Nanobody design against a Martelella WYL domain-containing protein

The target was a WYL domain-containing protein from Martelella, and the sequence used may represent just one of its domains. The site lay mostly on loops, with helical residues along its edge. The binder was a 113-residue nanobody (VHH), numbered sequentially along its chain, as was the target. All structures and effects on binding described here came from computational prediction, and none from laboratory measurement.

Target sequence: MTTFFQTMRLLWIDAAVQSEQALLRRADICQTFDISISQAALDLRQFQTAFPGRLEYDRSAKGYRAAAQSMPSFPECEPATIRTSTASIAIAKKRLDRAKGGAA

Starting nanobody: EVQLVESGGGVVQPGGSLRLSCVASRISIALRVMAWYRQTPGNQRDWLATINSRSQSGYADSVKGRFTVSRDNAKNTVYLQMNSLRPEDTALYYCRDSLFDYWGQGTLVTVSS

The predicted pose of the binder on its target:
């Protein structure tokens, strides 16, 4: 069962590879959501399990791209909207965490 | 409880066609990503096809050009049209809700002369 935040990260992964030259690395997930590299790796594994044939690994660029002729898993979610929304949520979450005295 | 029920399996000769159906209950498939898999004894379930909420679809190389996935949201049903069937297509075929990991019980397809 996927949590809300994990679902949000999966939506973002789908959107992040829709751009023509998009290359997605685990570090991009970490930076966007302020999560560990282990969690980003888990997110990618879960994405590939749920949506086989959506991603392919580019060994020379050391990152993920949309597989040739694959289709978005979430076509209602526009990439620009997802990027803007997740940036806003991430900023708000950081401010909320700081207001609680720095507890995670 | 969410249920996915596959039907339409049977025995068919090589080169033949079958149309599988997957009827969902207690969920609407309209905004969901649905998929077809198949399984032979002793092996993992193999992904075959996926269809998103806008009826855009993707296929495994082994079935591309022979199988077509489609959806009818009014009937809450996903279909798999299987053409040019081969003996190696003999398997138990499953429907899946990709994101929430709901599976059906499967429908058996046997391709035999």
């Amino acid at each position: 069962m996927t949590t809300f935040f994990q679902t949000m990260r999966l939506l973002w992964i789908d959107a992040a590879v829709q751009s023509e030259q998009a290359l997605l690395r685990r570090a991009d997930i970490c930076q966007t959501f302020d999560i560990s590299i282990s969690q980003a790796a888990l997110d990618l594994r879960q994405f590939q399990t749920a949506f086989p044939g959506r991603l392919e690994y580019d060994r020379s660029a050391k990152g993920y791209r949309a597989a040739a002729q694959s289709m978005p898993s979430f076509p209602e979610c526009e990439p620009a909207t997802i990027r803007t929304s997740t940036a806003s949520i991430a900023i708000a979450k950081k401010r909320l965490d700081r207001a609680k005295g720095g507890a995670a | 409880e969410v249920q996915l029920v596959e039907s339409g399996g049977g025995v068919v000769q090589p080169g033949g066609s079958l149309r599988l159906s997957c009827v969902a209950s207690r969920i609407s498939i309209a905004l969901r990503v649905m998929a077809w898999y198949r399984q032979t004894p002793g092996n993992q379930r193999d992904w075959l096809a996926t269809i998103n909420s806008r009826s855009q679809s993707g296929y495994a190389d082994s079935v591309k050009g022979r199988f077509t996935v489609s959806r009818d949201n009014a009937k809450n049903t996903v279909y798999l049209q299987m053409n040019s069937l081969r003996p190696e297509d003999t398997a138990l075929y499953y429907c899946r809700d990709s994101l929430f990991d709901y599976w059906g019980q499967g429908t058996l397809v046997t391709v035999s002369s």

In the starting model, the nanobody's CDR3 lay against target Phe51 and Phe74 and made a hydrogen bond to the backbone of target Thr49. CDR2 followed the target loop from Met71 to Glu76, while Val33 in CDR1 and Trp47 in the framework covered the ground around target Phe51 and Pro52. Each step changed the baseline, meaning the best design up to that point, and was compared with it.

Step 1. Two changes were logged: tyrosine in place of Leu31 in CDR1, which had grazed target Glu76, and tyrosine in place of Leu99 in CDR3, which had rested on target Phe51 and Phe74. Predicted affinity worsened sharply. The variant had no reliable pose from which to read contacts. A larger, hydroxyl-bearing ring may have fitted poorly against the two phenylalanines, but this step could not separate the changes.

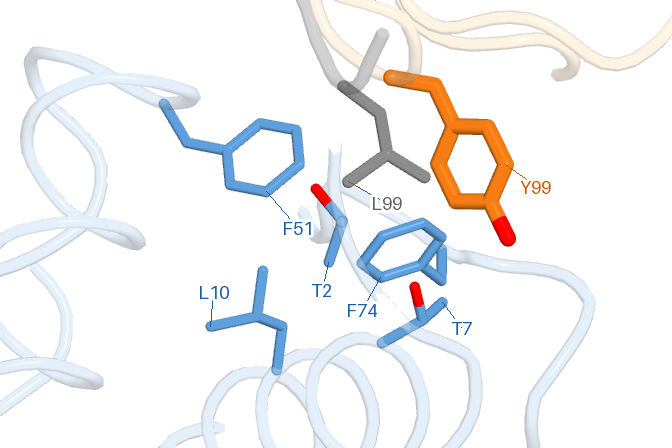
Tyrosine in place of Leu99, overlaid on the baseline pose near target Thr7, Phe51 and Phe74, with the old side chain gray, the new one orange and target residues blue. Here and below, any dashes link polar atoms that lie close in one sampled model; the text counts only contacts that most of the models share.

Step 2. In CDR2, threonine went in place of Ser57, which had brushed target Met71, and leucine in place of Gly58, which had no regular contact. With this pair, predicted binding came out stronger than for the baseline. Thr57 still only brushed Met71, but Leu58 lay against target Gly53, Ser70 and Met71, and the binder's Thr50 and Asn52 also gained contact with Met71. The leucine probably helped enclose the nonpolar methionine where glycine had left a gap. Both changes were carried forward.

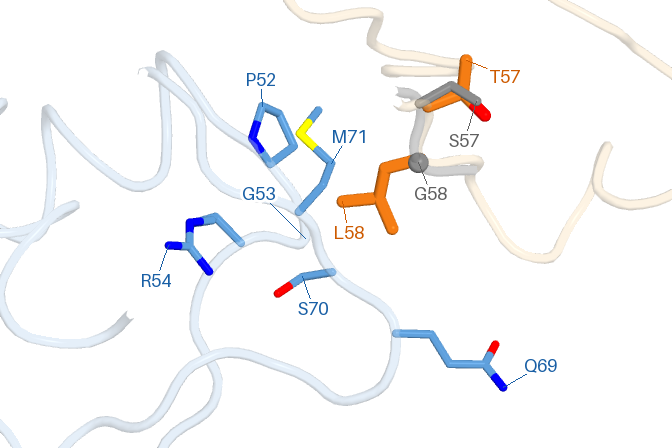
Leucine in place of Gly58 and threonine in place of Ser57, near target Gly53, Ser70 and Met71.

Step 3. Examined here were leucine in place of Arg54 and alanine in place of Ser55, both in the binder's CDR2. The arginine had lain on target Pro75 and Glu76, while the serine had no lasting contact. Predicted binding was enhanced. Leu54 kept only the Pro75 contact, and Ala55 stayed clear of the target. A compact nonpolar side chain may have suited the proline ring well enough to outweigh losing a positive charge beside Glu76, although neither change was tested alone. Both joined the baseline.

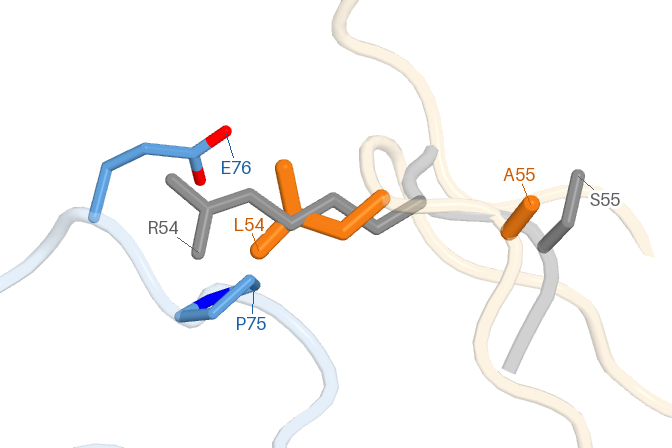
Leucine in place of the binder's Arg54 and alanine in place of Ser55, with target Pro75 and Glu76.

Step 4. Tyrosine in place of Leu31 was paired with aspartate in place of Thr57. The old residues had made only glancing contact, with target Glu76 and Met71 respectively. The pair was a large predicted loss for binding, and no dependable pose emerged. A negative charge near the nonpolar packing around Met71 could have been costly, but the tyrosine remained a possible cause too.

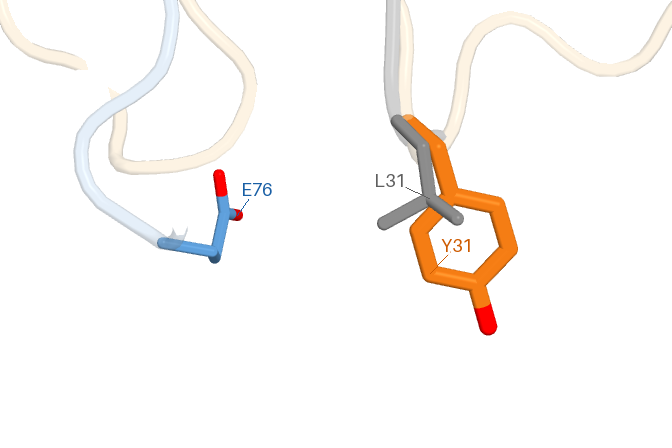
Tyrosine in place of Leu31, overlaid on the baseline pose with target Glu76.

Step 5. Leucine went in place of Gln56, a CDR2 residue resting on target Met71, and methionine in place of Arg96, the CDR3 residue hydrogen-bonded to the backbone of target Thr49. Engineered into the baseline, these changes greatly loosened predicted binding. The model could not place the binder with confidence. Both replacements removed polar groups, and it was unclear which mattered.

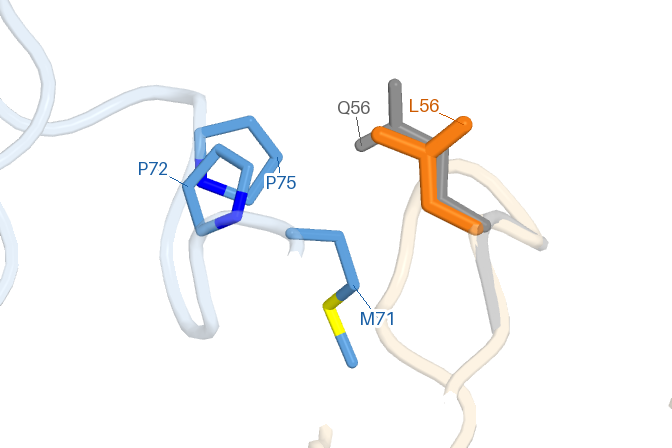
Leucine in place of Gln56, overlaid on the baseline pose near target Met71, Pro72 and Pro75.

Step 6. Lysine in place of Arg96 was the sole change, at the position that bonded to the backbone of target Thr49. It probably left the binder holding the target about as tightly. Lys96 made no steady contact, so the hydrogen bond appeared dispensable, at least when a long, positively charged side chain remained. The baseline kept arginine.

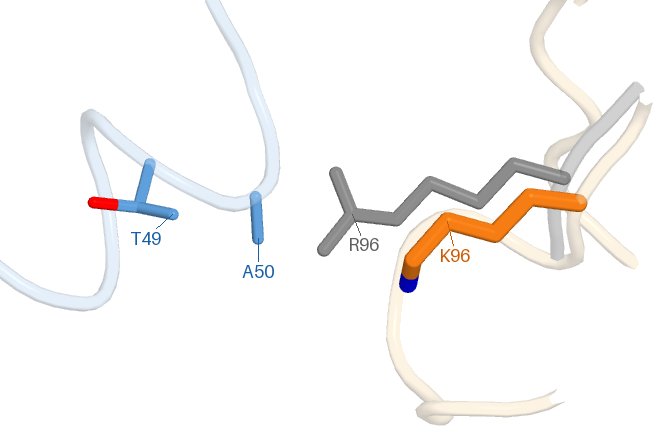
Lysine in place of Arg96, beside target Thr49 and Ala50.

Step 7. Glycine in place of Leu58 was logged next, removing the side chain that lay on target Gly53, Ser70 and Met71. Predicted affinity worsened greatly. Gly58 only skimmed Met71, and the binder's Val33 lost its contact with target Phe74. Because Thr57 stayed in place, this reversal isolated the leucine's contribution and suggested that it had supplied much of the gain in step 2.

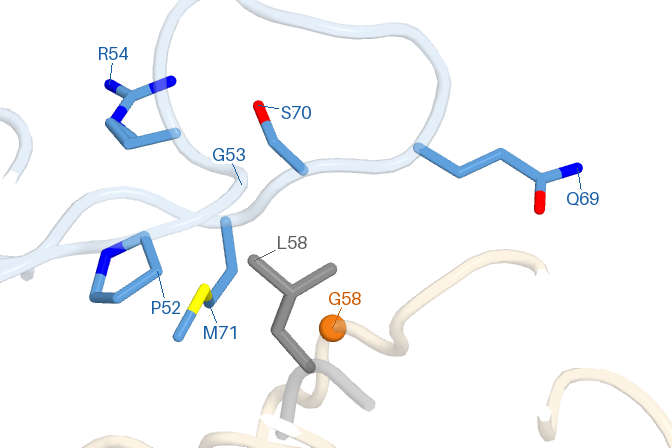
Glycine in place of Leu58, near target Gly53, Ser70 and Met71.

Step 8. Valine went in place of Arg96, the partner of the target's Thr49 backbone, and tryptophan in place of Leu99, which by now sat among target Thr7, Leu11, Phe51 and Phe74. With these changes, predicted binding came out far weaker than for the baseline, and the pose was unresolved. Tryptophan may have been too large for that nonpolar pocket, though the loss of length and charge at position 96 could also have contributed.

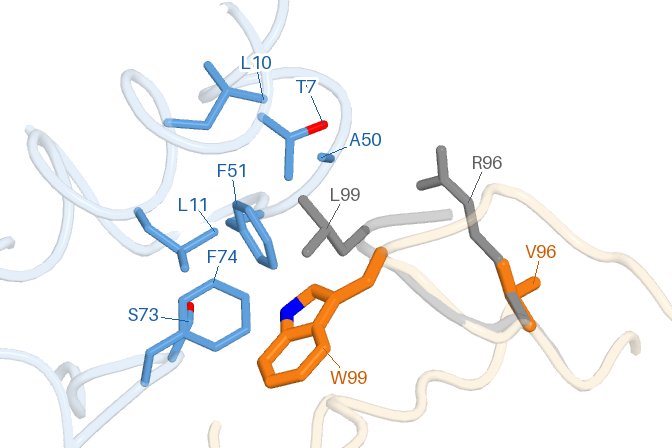
Tryptophan in place of Leu99 and valine in place of Arg96, overlaid on the baseline pose near target Thr7, Leu11, Ala50, Phe51 and Phe74.

Step 9. Here isoleucine was examined in place of Ser98, a CDR3 residue lying against target Phe51. Predicted binding was severely diminished, with no trustworthy pose. A nonpolar residue might seem a natural match for phenylalanine, but isoleucine is bulky and branches next to the backbone. It may have crowded the contact or distorted the short loop.

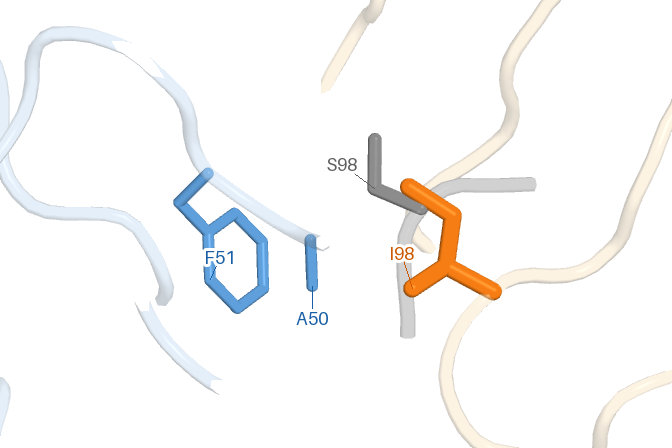
Isoleucine in place of Ser98, with target Ala50 and Phe51.

Step 10. Tryptophan went in place of Leu54, whose contact had been target Pro75. This was a heavy predicted loss for binding. Trp54 reached both Pro75 and Glu76, and the binder's Tyr37 gained a hydrogen bond to the backbone of target Thr49, but its Val33 came away from target Ser73 and Phe74. The large ring probably shifted the nanobody, adding contacts at the edges at the expense of central packing.

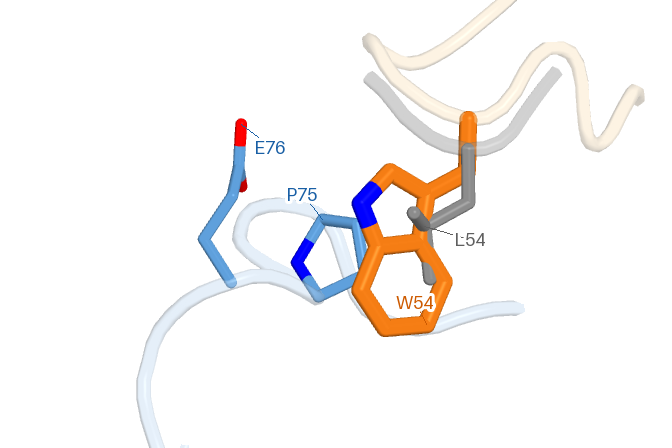
Tryptophan in place of Leu54, beside target Pro75 and Glu76.

Step 11. Lysine in place of Leu54, which had rested on target Pro75, was combined with glycine in place of Leu58, which had covered target Gly53, Ser70 and Met71. Built into the baseline, the pair loosened predicted binding by a wide margin. Lys54 touched Pro75 and Glu76, but Gly58 had no stable contact and the binder's Asn52 lost target Met71. The glycine alone had been very costly in step 7, so this showed only that lysine did not make up for it.

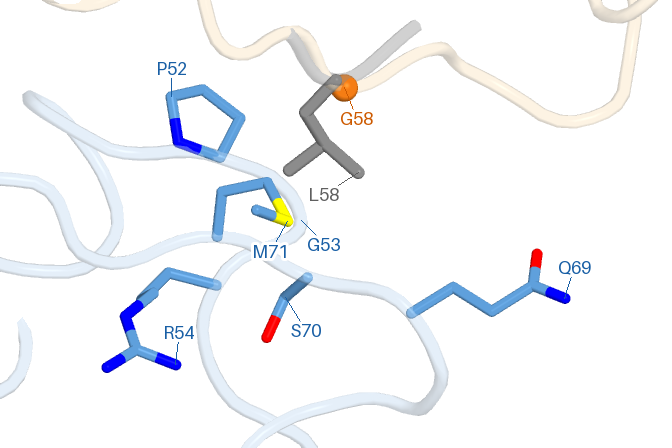
Glycine in place of Leu58, with target Gly53, Ser70 and Met71 among the residues drawn.

Step 12. Phenylalanine went in place of Leu99, which had contacted target Thr7, Leu11, Phe51 and Phe74. The change probably left the binder holding the target less tightly. Phe99 kept Thr7, Phe51 and Phe74 but lost Leu11, and the binder's Val33 parted from Phe74. The pocket seemed to suit a branched aliphatic side chain better than a flat ring, consistent with the tyrosine and tryptophan variants in steps 1 and 8. The baseline kept leucine.

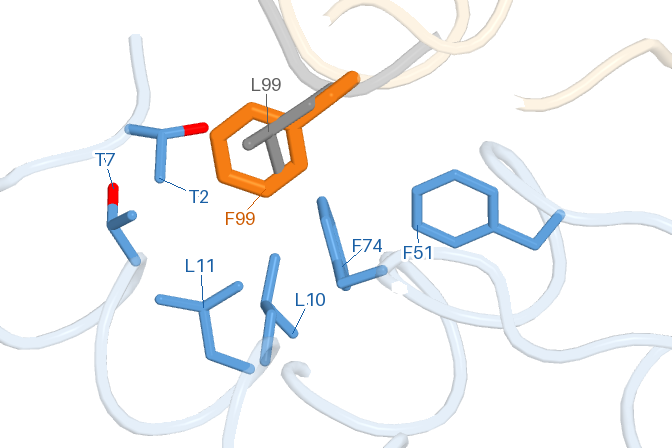
Phenylalanine in place of Leu99, among target Thr7, Leu11, Phe51 and Phe74.

Step 13. Proline was logged in place of Ser98, the residue against target Phe51. Predicted affinity improved. Pro98 lay on both Ala50 and Phe51, although the binder's Val33 lost target Ser73 and its Arg96 lost the hydrogen bond to target Thr49. Proline probably offered nonpolar surface in a more compact form than isoleucine, and it may also have steadied CDR3. It was carried forward.

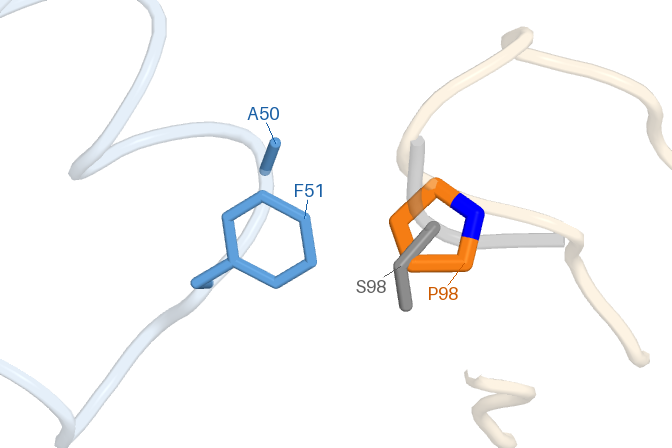
Proline in place of Ser98, next to target Ala50 and Phe51.

Step 14. Tyrosine in place of Leu31, which had lightly touched target Glu76, was now the only change. With it, predicted binding came out about equal to the baseline. Tyr31 had no consistent contact with the target. That tolerance pointed to Tyr99 and Asp57 as the likelier causes of the losses in steps 1 and 4, though the baseline had since changed. Leu31 was retained.

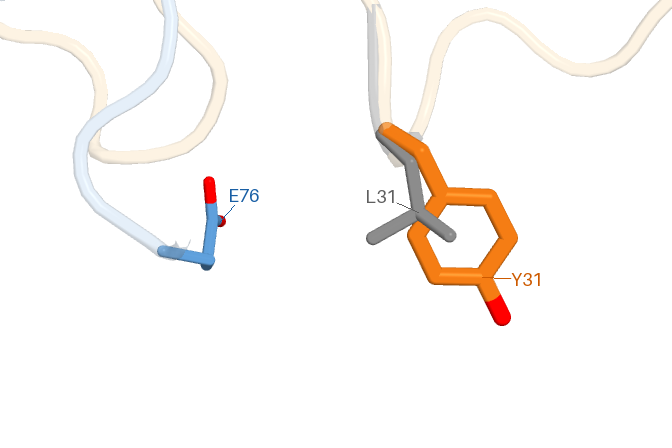
Tyrosine in place of Leu31, shown with target Glu76.

Step 15. This step examined tryptophan in place of Ile51 in CDR2 and isoleucine in place of Arg96. The old residues had only skimmed the target, Ile51 at Met71 and Arg96 at Thr49 and Ala50. Predicted binding was greatly diminished, and no convincing pose was found. Such light contacts did not explain the loss. Position 51 usually faces a nanobody's core, so tryptophan may have disturbed the support for CDR2, but the change at 96 could not be excluded.

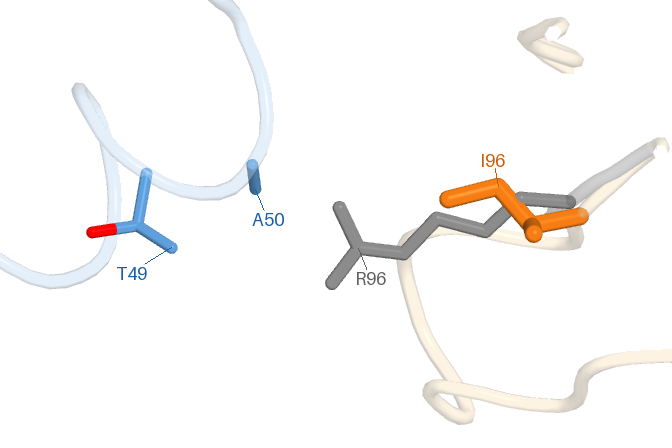
Isoleucine in place of Arg96, overlaid on the baseline pose by target Thr49 and Ala50.

Step 16. Threonine went in place of Leu58, which had lain across target Gly53, Ser70 and Met71, and valine in place of Arg96, which had brushed target Thr49 and Ala50. Together they were a large predicted loss for binding, leaving the pose uncertain. The shorter, more polar threonine probably could not cover Met71 as leucine had, though valine had also been part of the loss in step 8.

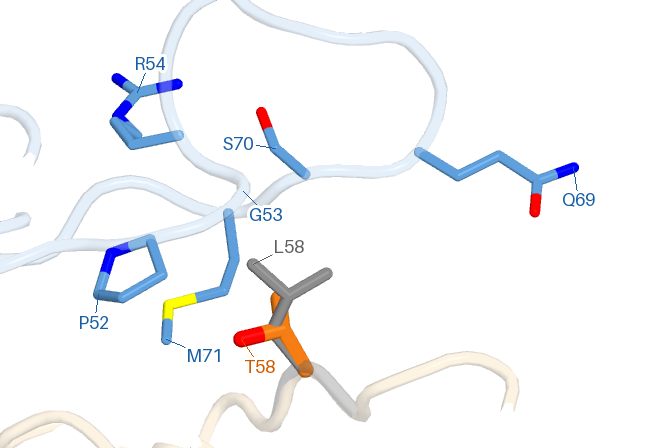
Threonine in place of Leu58, overlaid on the baseline pose near target Gly53, Ser70 and Met71.

The best design overall was the one from step 13, carrying Leu54, Ala55, Thr57, Leu58 and Pro98. It was predicted to bind far better than the starting nanobody, with moderate confidence in the modelled interface.

Final nanobody: EVQLVESGGGVVQPGGSLRLSCVASRISIALRVMAWYRQTPGNQRDWLATINSLAQTLYADSVKGRFTVSRDNAKNTVYLQMNSLRPEDTALYYCRDPLFDYWGQGTLVTVSS

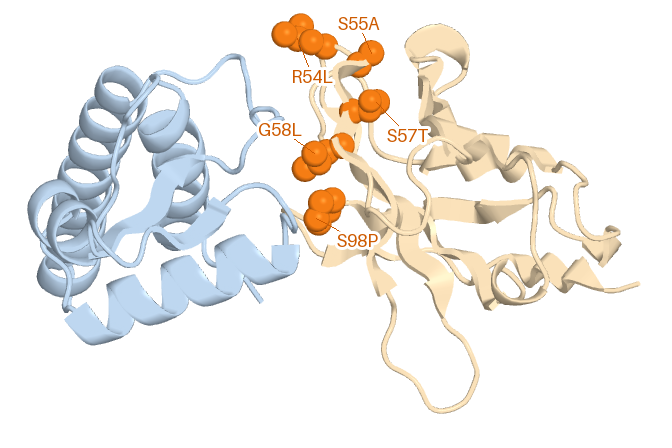
The whole final complex, with the target pale blue, the binder pale orange and the side chains that differ from the start as orange spheres.

The predictions favored close, modestly sized nonpolar packing on two patches of this target. Around target Met71, the best-supported requirement was leucine at binder position 58, backed by contacts from Thr50, Asn52 and Gln56. Around target Phe51 and Phe74, they favored leucine at 99 and proline at 98, with Val33 alongside. Leucine at 54, introduced together with Ala55, suited target Pro75. The final model also kept hydrogen bonds from the binder's Asn52 to the target's Pro72 backbone and from Ser53 to target Glu76, along with Trp47 against target Pro52, but none of these binder residues was varied.

The predictions argued against glycine at 58, isoleucine at 98, tryptophan at 54 and aromatic rings at 99, and less directly against aspartate at 57. Position 31 tolerated either leucine or tyrosine. Arginine or lysine was the safer choice at 96: its hydrogen bond was expendable, but every variant with a nonpolar residue there was predicted to bind far worse, always in company with a second change.